The target was a bacterial peptidase S24/S26A/S26B/S26C domain-containing protein.

Target sequence: MNKYLNSRVLLPIYLCKVEAGFPSPAENYVEQELDLKEHLIRNSDSTFLVRATGKSMVNVGISPGDILIVDKSLEAKNNSIIIVSIDGELTVKRLIKDNENKKSYLKSENLDYPNIDLKIESDTMIWGVVTYSIHKTT

Starting minibinder sequence: GEDDDDDEDVSMILSPEQFLELGKLAAKVYGVKPKSDEETFDYLVELLGATFDEKEGTFETTSRRFMALMRVLIAAGADVSFVMPSRFAQ

Modelled complex:
């Protein structure tokens, strides 16, 4: 028996659309059949999951324990939240691109953490762009 | 926290399919011959110090241990693109 392959749980998820106008019952039924996995993970071959275990991004609502959905196919842009490898470890940072001065650095959204300057030939590697964070409230 | 294992900023979450594939690569590179998928899972759990979350059906390991294995597999010529980019820089 393979104890690891039998633990999948698939749950139906129903969403009700809330609109500013007058909603119709037909529109509500269409939204109720959303597959959450397919909604959140549009490119499964390019998507990874990581867990935030530190506090480096708490000021933008990423708390320890949160699951981050990461897409390696997306181009990291100014202000993207990214997963990046630094010195043999993965970390989550905000990418700041100063296109006018052609300089980039990595910013933690926590004052207790320093910024990290990027150089073109540094051994840092961007793994992907964080598209969602999932925070369990219970 | 980027300075040591106690202050790691993220950890890797792997599906059973990703974990098994990684375990087969690791076993091949280290010269280990598990006799079943279950032995392959157990091998990689021990190698990465991974935990299995029965409720979520996923494996979790520190980013430091995960990246250390990636360096070994890449140096051995293994294809690890299913779990990391192998060429993208800056």
């Amino acid at each position: 028996m393979n104890k690891y392959l039998n633990s999948r749980v698939l749950l139906p998820i129903y969403l009700c659309k809330v609109e500013a106008g007058f909603p119709s019952p037909a529109e509500n039924y269409v939204e109720q059949e959303l597959d959450l996995k397919e909604h959140l993970i549009r490119n499964s071959d390019s998507t990874f999951l990581v867990r935030a275990t530190g506090k480096s991004m708490v000021n933008v609502g990423i708390s320890p324990g949160d699951i981050l959905i990461v897409d390696k196919s997306l181009e990291a842009k100014n202000n993207s939240i990214i997963i990046v490898s630094i010195d043999g470890e993965l970390t989550v940072k905000r990418l700041i691109k100063d296109n006018e001065n052609k300089k980039s650095y990595l910013k933690s959204e926590n004052l207790d953490y320093p910024n990290i300057d990027l150089k073109i030939e540094s051994d840092t590697m961007i793994w992907g762009v964080v598209t969602y964070s999932i925070h369990k409230t219970t | 926290g980027e300075d040591d294992d106690d202050d790691e900023d993220v950890s890797m979450i792997l599906s059973p399919e990703q974990f098994l594939e990684l375990g087969k690569l690791a076993a091949k590179v280290y010269g280990v011959k598990p006799k079943s998928d279950e032995e392959t899972f157990d091998y990689l759990v021990e190698l990465l110090g991974a935990t299995f979350d029965e409720k979520e059906g996923t494996f979790e390991t520190t980013s430091r241990r995960f990246m250390a294995l990636m360096r070994v597999l890449i140096a051995a010529g293994a294809d690890v693109s299913f779990v990391m980019p192998s060429r993208f820089a800056q």

All structures and effects on binding described here were computed, not measured.

The first mutant was E8S. The binder's loop residue E8 hydrogen-bonded through its backbone to target T53, with its charge near that of target E89. For this variant, predicted binding persisted essentially unchanged, and the starting design was retained. Serine kept the backbone bond and removed the like-charge pairing, which suggested that the repulsion had cost little.

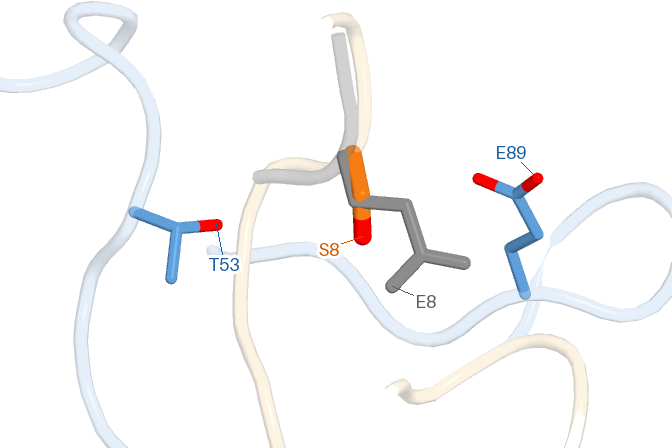
E8S beside target T53 and E89, with the old side chain gray, the new one orange and target residues blue. The close-ups each come from a single predicted structure, whose polar contacts are dashed; only those that persist from model to model count as bonds in the text.

V83S modified a binder loop residue that only grazed target W127. Predicted affinity held about steady, and the swap was not kept. Serine made no lasting contact, so the valine's glancing touch had probably contributed little.

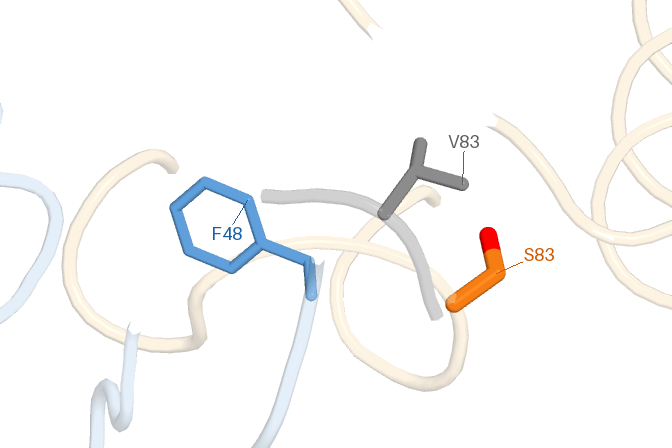
V83S, shown with target F48.

S63V+F66L changed the binder's third helix, where S63 lay against target L90 and hydrogen-bonded to its backbone, and F66 rested on target W127. Adding the pair was expected to weaken binding. V63 still met L90 but had no hydroxyl for the bond, and L66 lost hold of W127. Either loss could have been responsible.

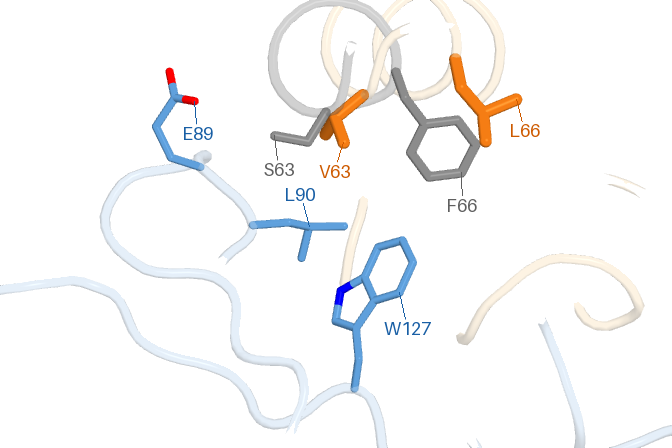
S63V+F66L with target E89, L90 and W127.

In D9F+E38R+V45A, the two second-helix positions had no stable target contact, whereas the binder's D9 hydrogen-bonded to target T53, G54, S56, T91 and V92. This mutant was a weaker predicted binder than the starting design. F9 leaned on target E89, keeping hydrogen bonds only to T53, and the pose shifted. A phenyl ring cannot replace a carboxylate in a polar network, making D9F the likeliest cause, though it was not tested alone.

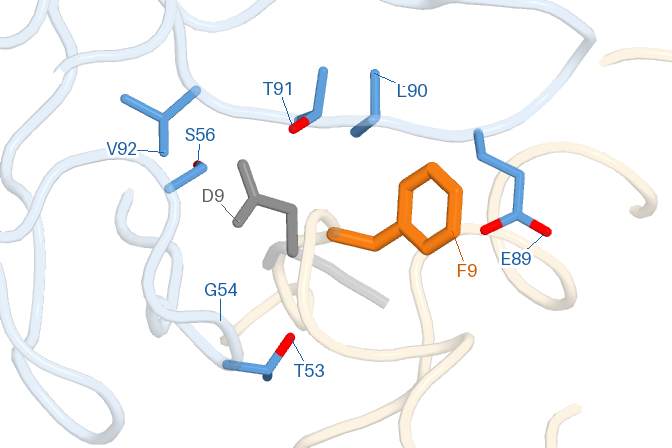
D9F amid target T53, G54, S56, E89, T91 and V92.

S11L fell in the binder's first strand, where S11 paired backbone to backbone with target R51. For this variant, modelled binding deteriorated. Leucine preserved the pairing and reached target T53, but the binder shifted and its V10 left target T91. The larger side chain may have disturbed how the strand sat.

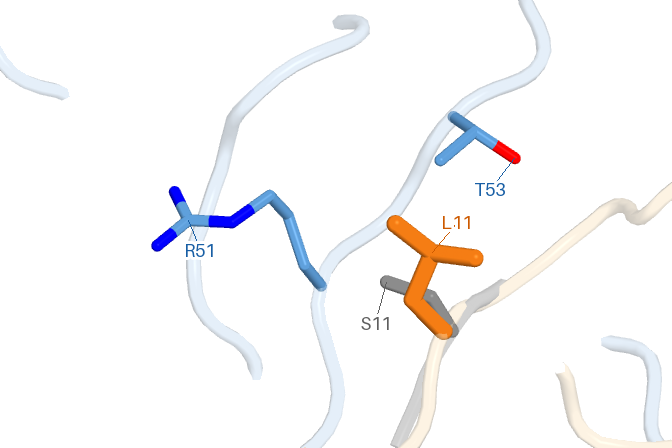
S11L beside target R51 and T53.

D9A+F52Y altered the aspartate bonded to target S56, T91 and their neighbours, along with a second-strand residue lacking any steady target contact. Computed affinity fell. A9 held only target T53, Y52 brushed target Y4, and the pose moved. As with phenylalanine, losing the aspartate's hydrogen bonds seemed the best explanation.

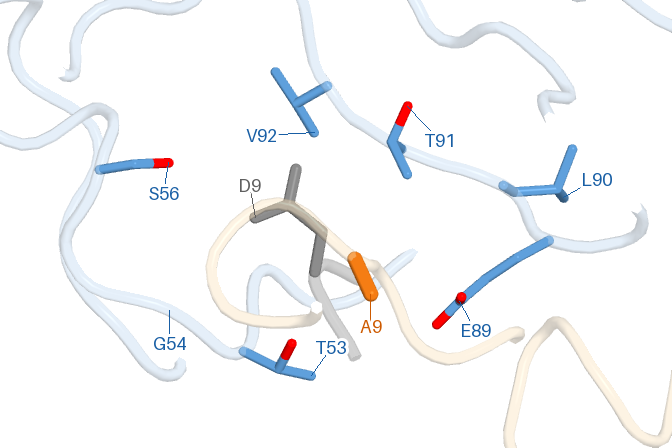
D9A with target T53, G54, S56, T91 and V92.

I74V+V83L+R87P involved the binder's third helix and the loop after it. Of the old residues, only V83 reached the target, skimming W127. Adding these swaps was predicted to tighten binding, and all three were carried forward. L83 lightly touched target K72 and W127, while V74 and P87 made no regular contact. Nearby, binder P85 gained target M125 and binder F88 lost target I126. Proline may have stiffened the loop, but the contacts did not explain the gain or single out a swap.

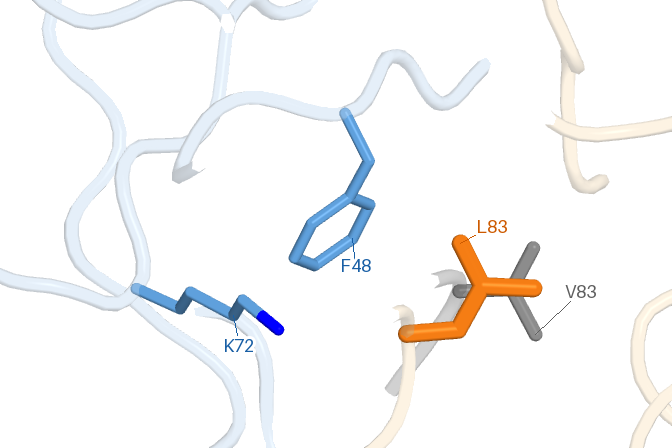
V83L with target F48 and K72.

M12Y+F41L+P85F replaced binder residues that now rested on target F48 (M12), Y4 (F41), and M125 and W127 (P85). Against the best design so far, it was a far weaker binder in the prediction. Y12 kept F48 and added target L90, but L41 only grazed target M1, and F85 traded M125 for target K72. Binder S81 also lost its bond to K72, and binder M84 its contact with M125. The damage may have been spread over several sites.

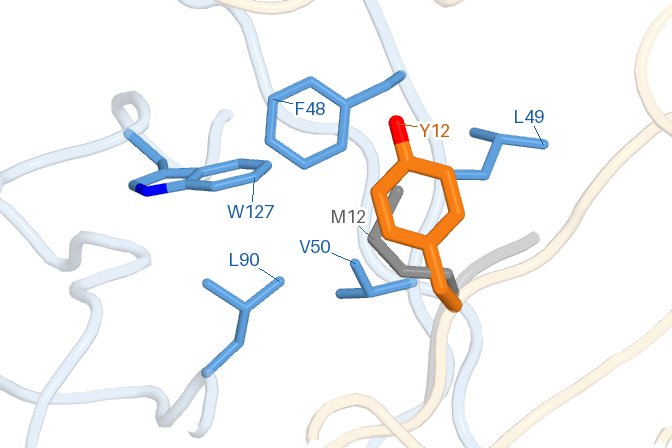
M12Y among target F48, L49, V50, L90 and W127.

E60L+L83F removed the salt bridge between E60, on the binder's third strand, and target R51, and enlarged the loop residue brushing target K72 and W127. For this variant, predicted binding deteriorated sharply. L60 scarcely reached R51, and F83 found no steady partner. Leaving the arginine without its counter-charge was a plausible cause, although F83 could have contributed.

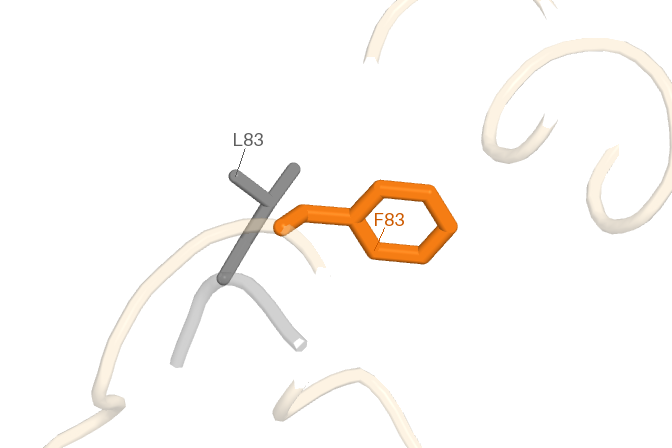
L83F, with the old binder laid onto the new pose and no target residue close enough to draw.

D9E+V10M+Q18D modified three binder contacts: D9's polar network, V10's fit against target V50, L90, T91 and V92, and the bond from first-helix Q18 to the backbone of target T47. Modelled affinity fell. E9 retained only a backbone bond to target T53, M10 reached target I83 but lost V92 and T53, and D18 let go of T47. Although the swaps were not separated, glutamate's lost bonds suggested that length mattered at position 9 as well as charge.

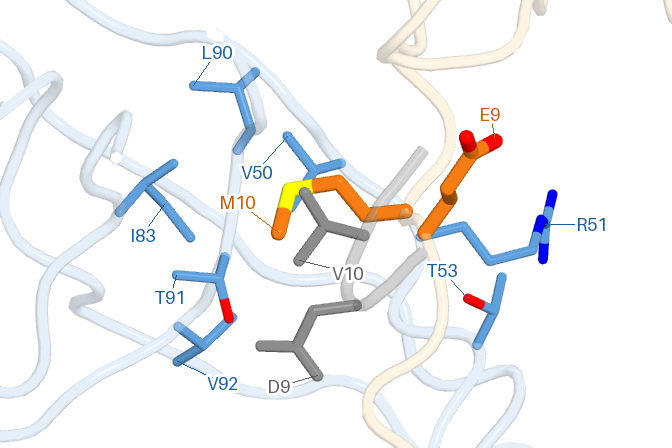
D9E+V10M with target V50, T53, I83, L90, T91 and V92.

E8S+M84A revisited the glutamate near target T53 and E89 and shortened a loop methionine lying on target M125 and W127. Adding both was expected to make binding tighter, and this became the best design so far. S8 gained a backbone bond to target G54, while A84 kept W127 and bonded through its backbone to target K72. Binder P87 and F88 settled on M125 and W127, respectively, perhaps because alanine made room. E8S had been neutral alone, which pointed toward M84A, but that was in a different background.

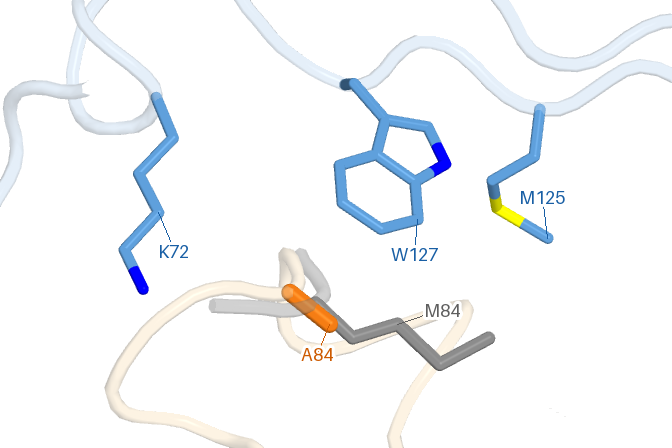
M84A beside target K72, M125 and W127.

R64M+F66H+R71E returned to the third helix. The binder's R64 formed a salt bridge with target E89, F66 lay on target L90 and W127, and R71 skimmed target G88 and D123. This mutant was computed to be a much weaker binder. M64 touched E89 without the bridge, H66 kept only W127, and E71 just brushed G88. Removing positive charge beside acidic target residues probably hurt, as may the more polar ring at position 66.

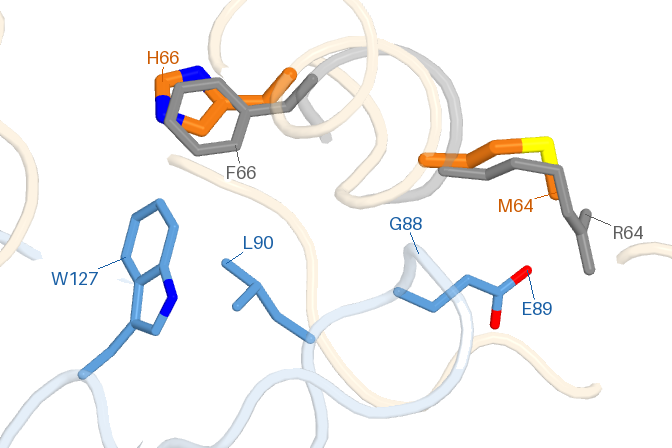
R64M+F66H with target G88, E89, L90 and W127.

Next came I13R+M67Y+A84I. The binder's I13 paired with the backbone of target L49 and nestled against L49, V50, R51 and I67. Binder M67 covered target G88, E89, L90 and W127, and A84 met target K72 and W127. For this variant, predicted binding deteriorated greatly. The binder could not be placed reliably, so no new contacts could be read. An arginine in a largely hydrophobic site beside R51 was one suspect, and crowding by the other swaps another.

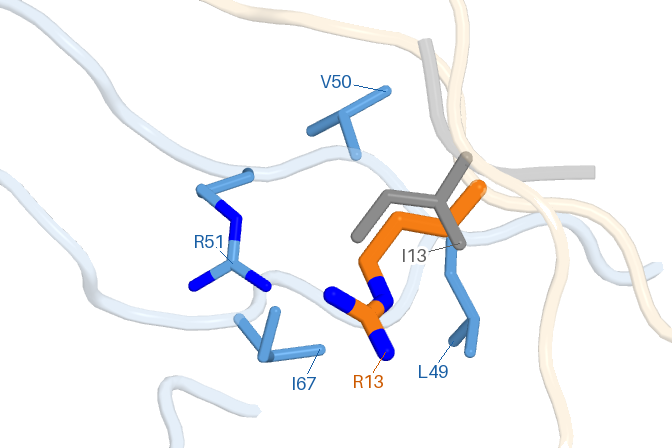
I13R with target L49, V50, R51 and I67.

Through M12S+S63V, the binder gave up the methionine on target F48 and the hydroxyl bonded to the backbone of target L90. Its computed affinity fell steeply, and no trustworthy pose emerged. Both mutants containing S63V had now fared poorly, consistent with a useful hydrogen bond there, but neither isolated it, and lost hydrophobic bulk at position 12 could also have mattered.

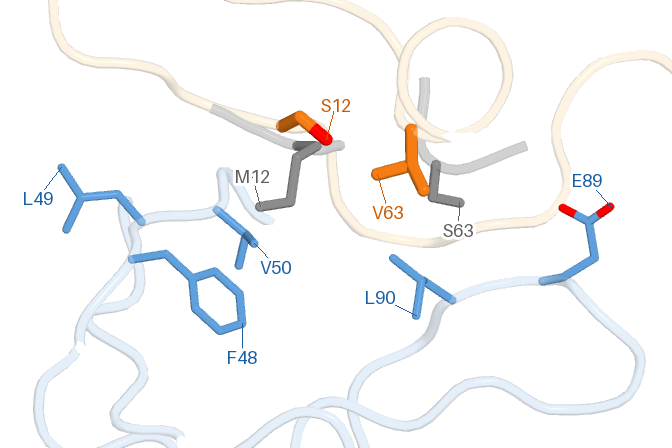
M12S+S63V with target F48, L49, V50, E89 and L90.

S81W replaced a binder loop serine whose backbone hydrogen-bonded to target K72. Adding it was predicted to make binding weaker. Tryptophan lay against target D45 instead, and the pose shifted, taking binder A84 off target W127 and binder P87 off target M125. The bulky ring apparently displaced the loop from that hydrophobic patch.

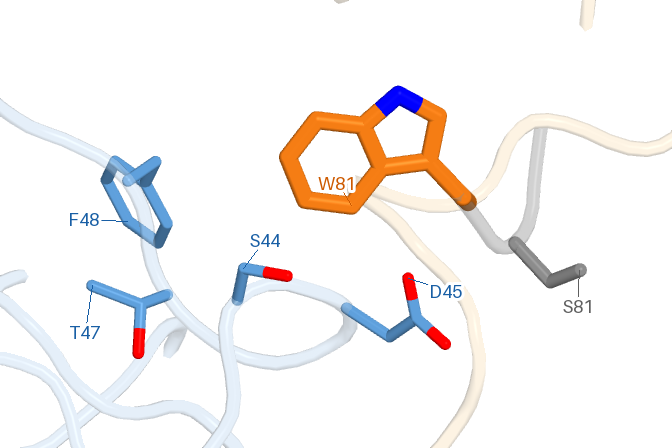
S81W near target S44, D45, T47 and F48.

P87L exchanged the binder proline resting on target M125. As a variant of the best design so far, it was modelled as a roughly equal binder, and proline stayed. Leucine also met M125, suggesting that either nonpolar side chain could serve, while contacts elsewhere were both gained and lost.

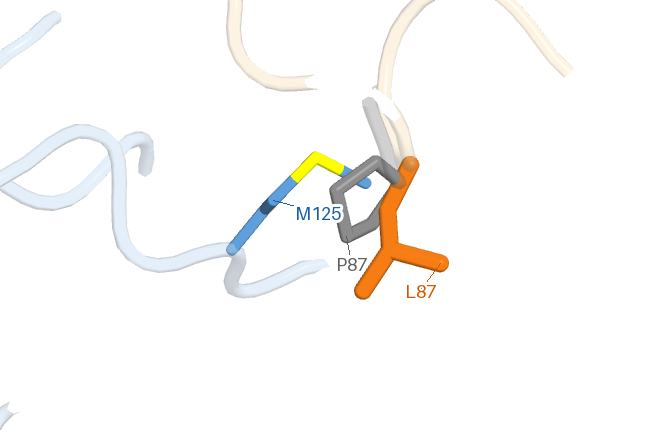
P87L beside target M125.

F41M changed a second-helix residue that had no steady target contact in the best design so far. For this variant, predicted binding improved, and the swap was kept. M41 sat against target Y4, binder E38 reached target N2 and K3, and binder Q18 bonded to the backbone of target T47. Flexible, unbranched methionine may have accommodated the target's N-terminus better than the rigid ring, or than the branched leucine tried earlier alongside other swaps.

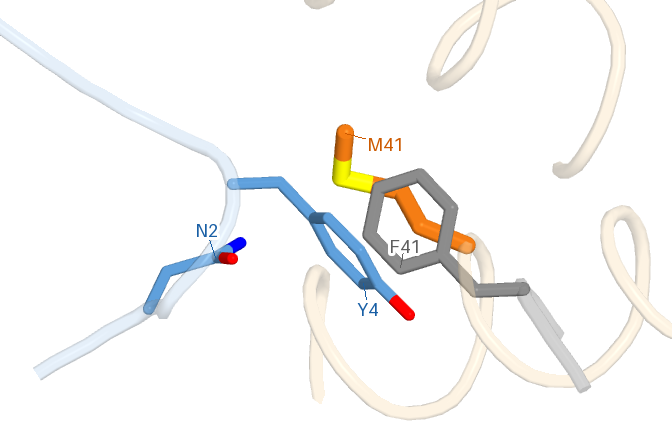
F41M with target N2 and Y4.

The best design overall was therefore E8S+F41M+I74V+V83L+M84A+R87P. It was predicted to bind far better than the start, with a confidently modelled interface.

Final sequence: GEDDDDDSDVSMILSPEQFLELGKLAAKVYGVKPKSDEETMDYLVELLGATFDEKEGTFETTSRRFMALMRVLVAAGADVSFLAPSPFAQ

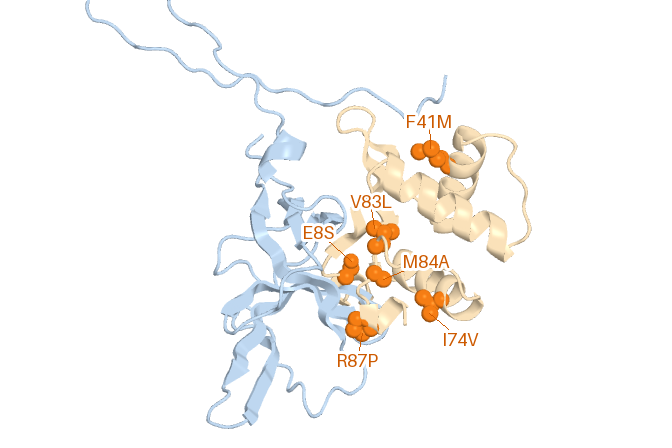
The final complex, with the target pale blue, the binder pale orange and side chains that differ from the start as orange spheres.

Taken together, the predictions favored a binder strand paired with target L49 and R51, with hydrophobic side chains at binder positions 10, 12 and 13, a small one at 11, and an aspartate at 9 to bond with target S56 and T91. Around it, they favored complementary charges, binder E60 for target R51 and binder R64 for target E89. The third helix also supplied a hydroxyl at 63 for the backbone of target L90, and F66 and M67 to cover target L90 and W127. At the edges, the preference was for small residues at binder positions 81 and 84, a nonpolar one at 87 against target M125, and methionine at 41 against target Y4. Many of these preferences were inferred from combined swaps. With that caveat, the changes to avoid were bulk at 11 or 81, replacing D9, breaking the E60 or R64 salt bridges, and putting polar or charged groups into the hydrophobic contacts.